# Exploring a minibinder interface, side chain by side chain

The target is a polymerase/histidinol phosphatase N-terminal domain-containing protein from Clostridium.

Target sequence: MYTKGDFHIHTTKSDGDYTPTEIIMFAKESNVDTISITDHKTMSGVEEAIKAGEWLGVNVIPGIELSTRFNGKKVHILGYFTNEIYKDKDFISALRYAKKDNSKLLETLIGTYVDVRKDLEKNKITTQTGIDLLKYFGGSVVLAHPIRLKDGMLAPLLEMNFDGIEALYPENTVEQNELYKGIAREKGWFYTAGSDFHSDSKTHRHHGLIGQVYLNNYEIEKFIIKLKNNENTCLGQACINNQNPRQ

Starting minibinder: YKLNFGKDPEPTDLFVKTVKGRLKKNGFDLSYDETYELIEKNIDTLNEIGEKNDTALSVYRLFVKELVKELQ

Backbone model:
Amino acid sequence: MYTKGDFHIHTTKSDGDYTPTEIIMFAKESNVDTISITDHKTMSGVEEAIKAGEWLGVNVIPGIELSTRFNGKKVHILGYFTNEIYKDKDFISALRYAKKDNSKLLETLIGTYVDVRKDLEKNKITTQTGIDLLKYFGGSVVLAHPIRLKDGMLAPLLEMNFDGIEALYPENTVEQNELYKGIAREKGWFYTAGSDFHSDSKTHRHHGLIGQVYLNNYEIEKFIIKLKNNENTCLGQACINNQNPRQ
Amino acid sequence: YKLNFGKDPEPTDLFVKTVKGRLKKNGFDLSYDETYELIEKNIDTLNEIGEKNDTALSVYRLFVKELVKELQ
Repeated sequence: MYTKGDFHIHTTKSDGDYTPTEIIMFAKESNVDTISITDHKTMSGVEEAIKAGEWLGVNVIPGIELSTRFNGKKVHILGYFTNEIYKDKDFISALRYAKKDNSKLLETLIGTYVDVRKDLEKNKITTQTGIDLLKYFGGSVVLAHPIRLKDGMLAPLLEMNFDGIEALYPENTVEQNELYKGIAREKGWFYTAGSDFHSDSKTHRHHGLIGQVYLNNYEIEKFIIKLKNNENTCLGQACINNQNPRQ
Repeated sequence: YKLNFGKDPEPTDLFVKTVKGRLKKNGFDLSYDETYELIEKNIDTLNEIGEKNDTALSVYRLFVKELVKELQ
């Protein structure tokens, strides 16, 4: 039975100060028993986090954060999985190609099912391509920290096919938490909580500490059920593999 | 918190690698084997810290602090 979950954490696999194993120690210290590490553009820390979680009694949900562009502006999206997709060679290659200026290779790998587009000035995939990439590999996709969006961006992003929204975030007021939860309810989306932890140093005052915001046990259970359903539903297959005429 | 160093292979491996990385950030670039041996040499200190502290994080941080003092 879950008690507290934090689903937005960075490690030394990207721009955080602590290894996945150290992150599990922080989670345990903070009475957070369910986490995702969501490093930028990689899931390379997930296996270590799972092993440390088995050792120290912390549940780990595989995750990733992608930096994307929508109308030239930064949009972060989160991807969540309940399977071992982080070991899949095609997924690892897709992330590498999305990271590099290799849109042709990315298109060759997934372009039959995903319209691959990049913001060439910033060398980042578009938000729609990021959503489609993660969904192609069976992921659930969450709009990260909507408070950080530039003016006017939230409304058009809410029309995209996200699965959820990060409604609980350290910079949010209570009213903003409730606003984003309300948006999730209206869209039929789930919501998450994430500290966006990078470090406990004083220079990271705008990022949270692990467990500063969290999902409770009821919210975690709903979240995990939605992840599993998205991995196994016809909607995922229809987006990726709609080749069964009998259905 | 409990670690049976050398007896629990996977937790031991994680602990050695994690200590090795933190020691490197403190200016001490040891191999895996050197880190393993340093921890083993100081196993009584680790056990004393573990008896006095309730969480893996506090045990880990205090133990690394003691190892850094020894390496200086």

Every structure and every effect on binding described here comes from computation, not experiment.

## The binder's periphery

The first candidate, K7E/K52E, reverses the charges of binder Lys7, in a loop, and Lys52, in helix 2. Neither touches the target consistently. Is the effect on affinity enhancing, neutral or detrimental?

Prediction: Strongly detrimental, so the starting design remains the current lead. No reliable bound arrangement emerges, a result that direct contacts do not explain.

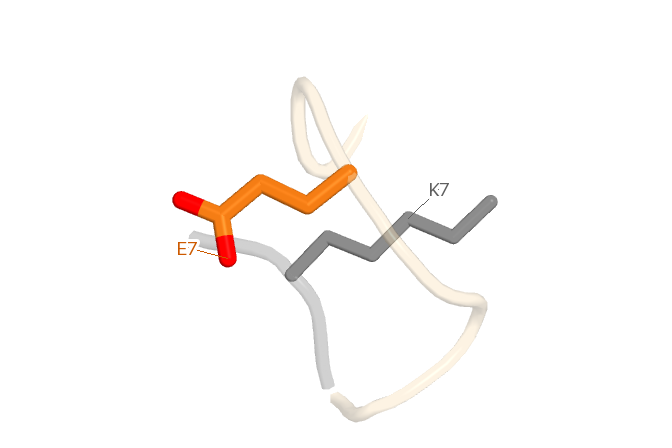
K7E overlaid on the lead's pose, with the old side chain gray and the new one orange; target residues, blue elsewhere, are too distant to appear. Dashes in these pictures mark polar contacts in a single prediction; the discussion ignores those that don't recur across predictions.

## Around target Trp55 and Glu22

Binder Leu3, Pro11 and Leu14 all rest against target Trp55, and Leu14 also meets target Lys51 and Ala52. Is L3I/P11A/L14Y tolerated without loss of affinity?

Prediction: No, much affinity is lost. The binder cannot be placed with confidence. Reshaping several neighbors of one tryptophan may spoil their fit around its ring, though no single replacement can be blamed.

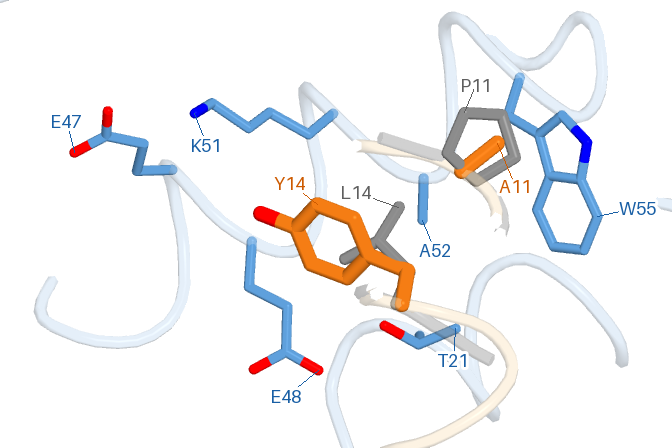
L14Y and P11A near target Glu48, Lys51, Ala52 and Trp55.

L3I/Y60R changes binder Leu3, beside target Trp55, and binder Tyr60, which hydrogen-bonds to target Glu22 and lies against both it and Met25. Does this strengthen the binder's hold?

Prediction: No, binding gets far weaker. There is no dependable pose to inspect. Arginine could in principle pair with glutamate, but it may be a poor substitute for a flat ring, and the isoleucine could also contribute.

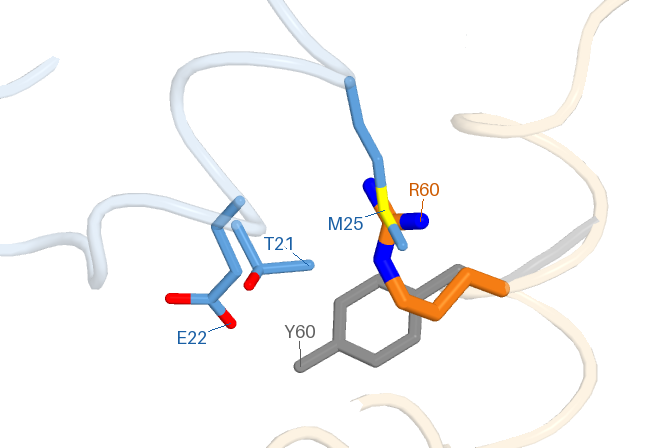
Y60R overlaid on the lead's pose, with target Thr21, Glu22 and Met25.

Binder Tyr1 touches target Trp55 and Leu56, while binder Glu10 forms a salt bridge with target Lys51. Binder Arg22 pairs with target Glu22, leans on Tyr18 and hydrogen-bonds to the Asp17 backbone. Does Y1L/E10Q/R22L bind more or less avidly than the current lead?

Prediction: Far less avidly. The model finds no convincing complex. Leucine can make neither of the arginine's polar interactions, a plausible cause that these combined replacements cannot isolate.

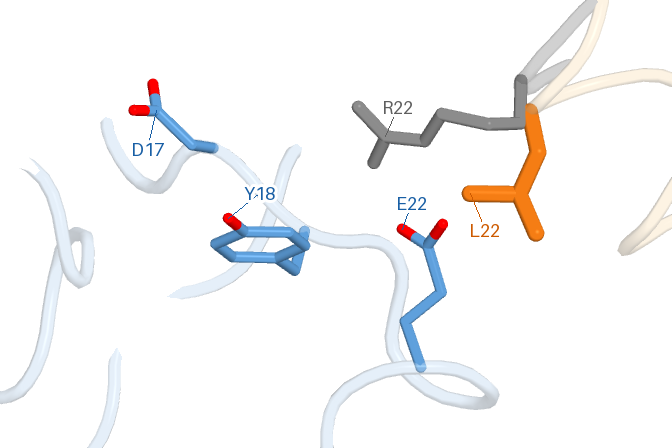
R22L overlaid on the lead's pose, with target Asp17, Tyr18 and Glu22.

P11K/K52F replaces binder Pro11, which touches target Trp55, and binder Lys52, which has no regular partner on the target. Is the effect enhancing, neutral or detrimental?

Prediction: Enhancing, and this candidate becomes the current lead. Binder Lys11 still meets target Trp55, binder Tyr1 gains a hydrogen bond to that tryptophan, and binder Phe52 makes no lasting target contact. Lysine may suit helix 1 better than proline while offering a hydrocarbon stem to the ring, but either replacement could be responsible.

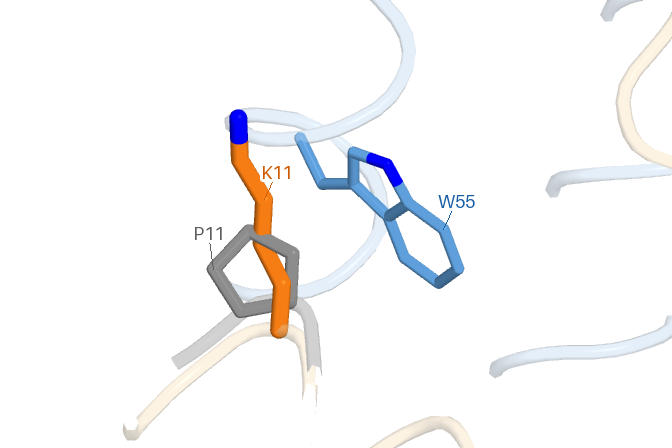
P11K beside target Trp55.

K11F/R22E alters the new binder Lys11, on target Trp55, and binder Arg22, which engages target Asp17, Tyr18 and Glu22. Is the pair tolerated without loss of affinity?

Prediction: No, affinity falls sharply. The binder sits differently, with its Phe11 against target Met25, Phe26 and Glu29. Binder Glu22 lies near target Glu22, so a salt bridge has probably given way to repulsion.

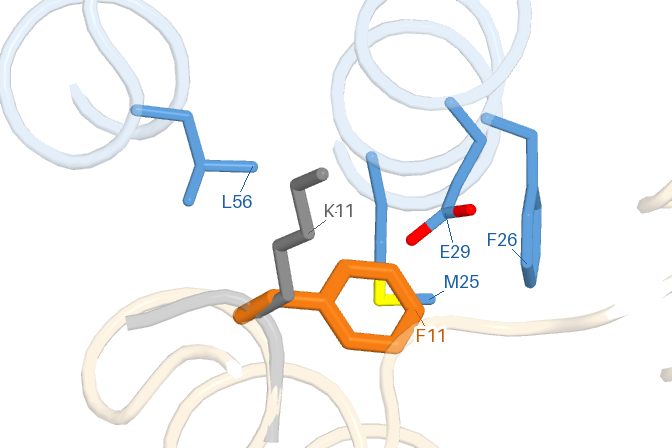
K11F with target Met25, Phe26, Glu29 and Leu56, the earlier binder overlaid on the candidate's pose.

## Along the binder's first and third helices

E10Y/R22K/L57A changes binder Glu10, the partner of target Lys51, and binder Arg22, the partner of target Asp17, Tyr18 and Glu22. It also trims binder Leu57, which covers target Met25, Phe26 and Glu29. Does the hold strengthen?

Prediction: No, it weakens greatly. No trustworthy pose results. Lysine keeps arginine's charge without its spread of hydrogen-bond donors, and alanine offers little hydrophobic surface. Either could matter, as could the new tyrosine.

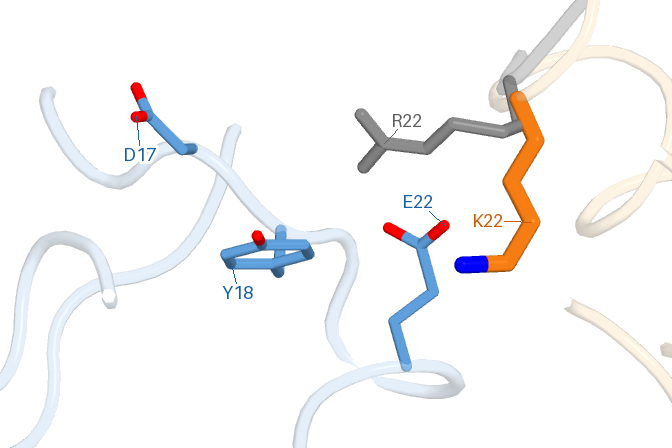
R22K overlaid on the lead's pose, with target Asp17, Tyr18 and Glu22.

Binder Asn4 has no consistent target contact, whereas binder Thr18 sits against target Thr21 and Glu22. Does N4G/T18A bind more or less avidly than the current lead?

Prediction: Much less avidly. Binder Ala18 reaches only target Thr21. Hydrogen bonds disappear between binder Tyr1 and target Trp55, and between binder Lys25 and the target Asp17 backbone. Glycine may loosen the binder's opening loop, although its effect is not tested separately.

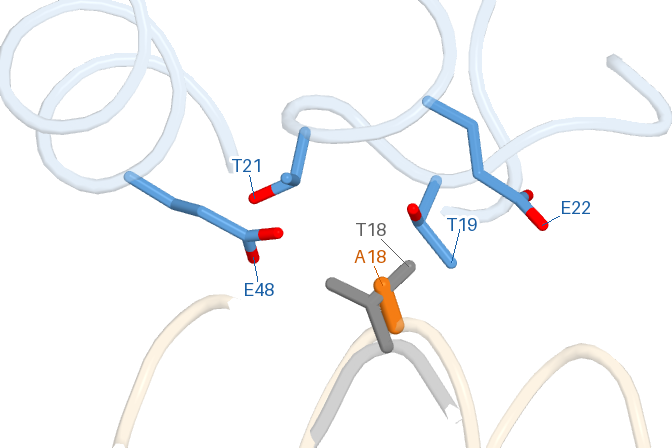
T18A with target Thr19, Thr21, Glu22 and Glu48.

Binder Tyr1 hydrogen-bonds to target Trp55, binder Thr18 meets target Thr21 and Glu22, and binder Gly21 lacks a steady partner. Is Y1F/T18A/G21T enhancing, neutral or detrimental?

Prediction: Enhancing, and all three replacements pass into the current lead. Binder Phe1 nestles against target Trp55 and Leu56, binder Ala18 touches target Thr21, and binder Thr21 reaches target Thr19. The new packing may outweigh the lost hydrogen bond from binder Lys25 to target Asp17. Since T18A appears in both a predicted loss and a predicted gain, its companions seem to decide the result.

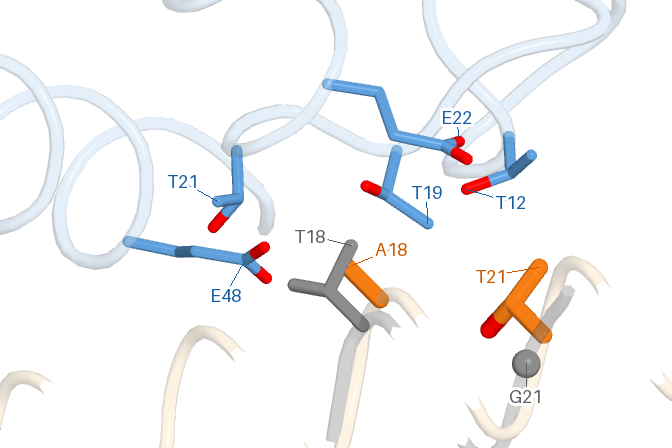
T18A and G21T with target Thr12, Thr19, Thr21 and Glu22.

E10I/L14A/L57V replaces binder Glu10, near target Lys51 and Glu54, and shortens two binder leucines. Leu14 contacts target Glu48, Lys51, Ala52 and Trp55, and Leu57 contacts target Met25, Phe26 and Glu29. Is this tolerated without loss of affinity?

Prediction: No, the loss is large. The binder's placement becomes uncertain. Smaller side chains may leave both patches underfilled, though their separate contributions are unknown.

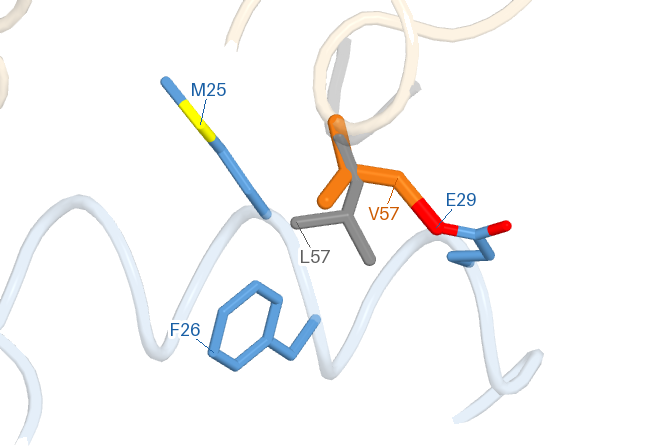
L57V with target Met25, Phe26 and Glu29.

## Charged contacts and neighboring packing

Binder Arg22 and Tyr60 both make polar contacts with target Glu22. The arginine also engages target Asp17 and Tyr18, and the tyrosine target Met25. Does R22H/Y60F strengthen the binder's hold?

Prediction: No, binding is far weaker. Binder His22 touches target Tyr18 and hydrogen-bonds to target Glu22, but the salt bridge and backbone bond are gone. Binder Phe60 keeps the ring contacts without the hydroxyl's hydrogen bond. Packing largely survives, and binder Ala56 even gains target Met25, which suggests that the polar interactions matter.

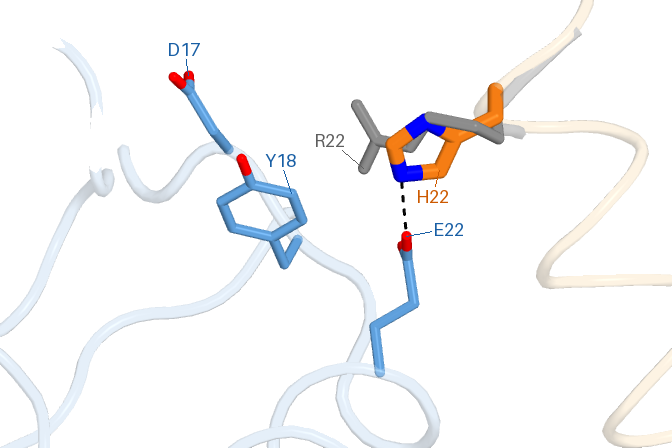
R22H with target Asp17, Tyr18 and Glu22.

Binder Glu10 touches target Lys51 but lies near the like charge of target Glu54. Binder Glu37, in helix 2, makes no regular target contact. Does E10T/E37K bind more or less avidly?

Prediction: About equally avidly, so the current lead stays. Binder Thr10 keeps the contact with target Lys51. The binder Lys2 backbone gains a hydrogen bond to target Trp55, while binder Phe1 loses target Leu56. Small gains and losses may cancel.

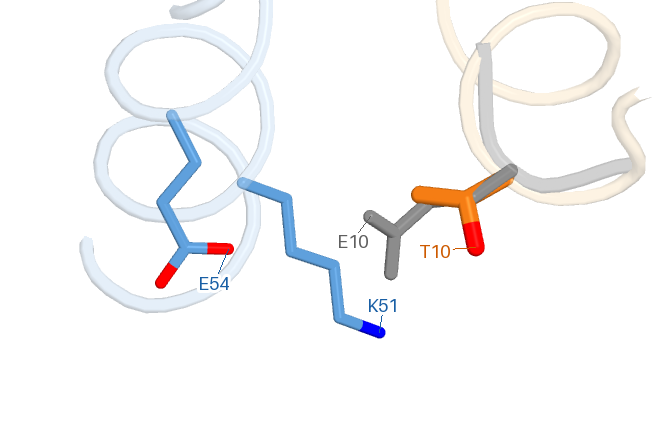
E10T with target Lys51 and Glu54.

E10D/K25I/A56E changes binder Glu10, against target Lys51; binder Lys25, which only grazes target Thr12 and Asp17; and binder Ala56, against target Leu56. Is the effect enhancing, neutral or detrimental?

Prediction: Strongly detrimental. Binder Asp10 loses steady contact, Ile25 merely brushes target Asp17, and binder Phe1 leaves target Leu56. Yet binder Glu56 gains a salt bridge to target Lys28, and binder Arg61 a hydrogen bond to target Tyr18. Placing a charge against target Leu56 may be costly, but the contacts do not clearly explain so large a drop.

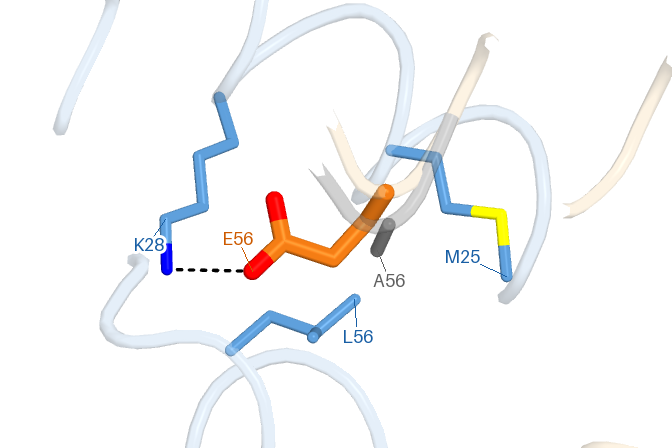
A56E with target Met25, Lys28 and Leu56.

Binder Leu57 covers target Met25, Phe26 and Glu29, while binder Arg61 lies against target Phe26 and forms a salt bridge with Asp200. Is L57W/R61M tolerated without loss of affinity?

Prediction: Yes, affinity is roughly unchanged, and the current lead is kept. Binder Trp57 extends the patch to target Tyr18 and Glu22, while binder Met61 makes no lasting contact. Broader packing may compensate for the missing arginine.

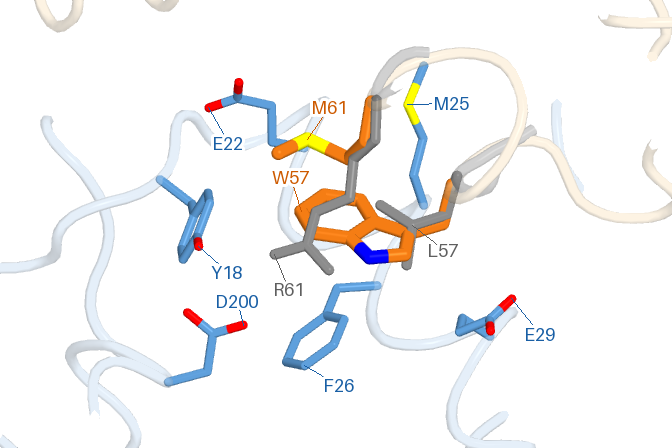
L57W and R61M with target Tyr18, Glu22, Met25, Phe26, Glu29 and Asp200.

L14Y/L57M replaces binder Leu14, among target Glu48, Lys51, Ala52 and Trp55, and binder Leu57, on target Met25, Phe26 and Glu29. Does it strengthen the hold?

Prediction: No, binding gets weaker. Binder Met57 keeps the same partners, but binder Tyr14 trades target Ala52 and Trp55 for target Thr21. Among other shifts, binder Thr55 loses its hydrogen bond to target Glu29, and binder Lys25 gains a salt bridge to target Asp17. Tyrosine may be too bulky for the leucine's niche, though it is never tested alone.

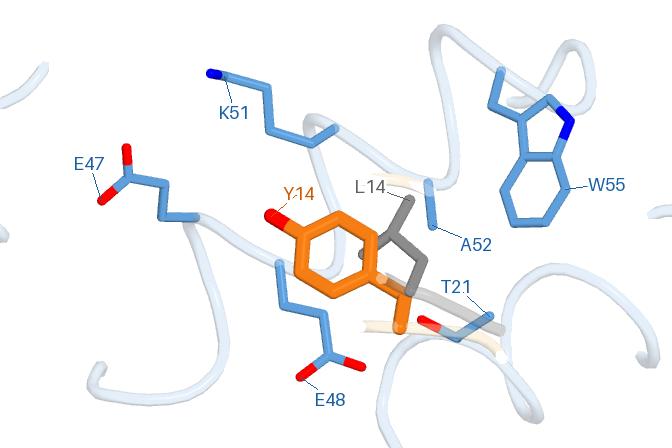
L14Y with target Thr21, Glu48, Lys51, Ala52 and Trp55.

## The whole interface

The best design overall carries Y1F/P11K/T18A/G21T/K52F. It is predicted to bind far better than the starting design, with a confidently modelled interface.

Final sequence: FKLNFGKDPEKTDLFVKAVKTRLKKNGFDLSYDETYELIEKNIDTLNEIGEFNDTALSVYRLFVKELVKELQ

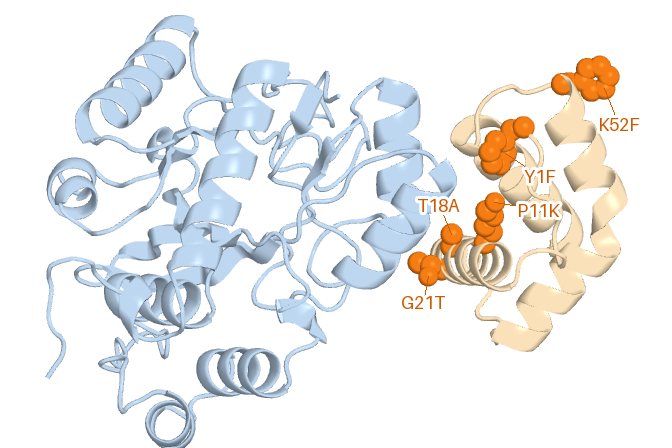
The final complex, with the target pale blue, the binder pale orange and side chains that differ from the start as orange spheres.

Because replacements always come in groups, preferences at single positions are inferences. The predictions favor nonpolar packing around target Trp55, supplied by binder Phe1, Leu3, Leu14, Phe15 and probably the stem of Lys11. Around target Glu22, they favor binder Arg22 and Tyr60, which combine packing with polar bonds. Every candidate that replaces either fares far worse.

Over target Met25 and Phe26, the predictions favor a substantial hydrophobic side chain at binder position 57, with binder Arg61 reaching target Asp200, although the Trp57 and Met61 pair does about as well. Compact binder Ala18 and Thr21 suit target Thr21 and Thr19, respectively, and binder position 10 need not be acidic.

The predictions argue against shrinking binder Leu14 and Leu57, putting tyrosine at position 14, or facing target Glu22 with another acid. They also caution against giving up existing packing for a new salt bridge.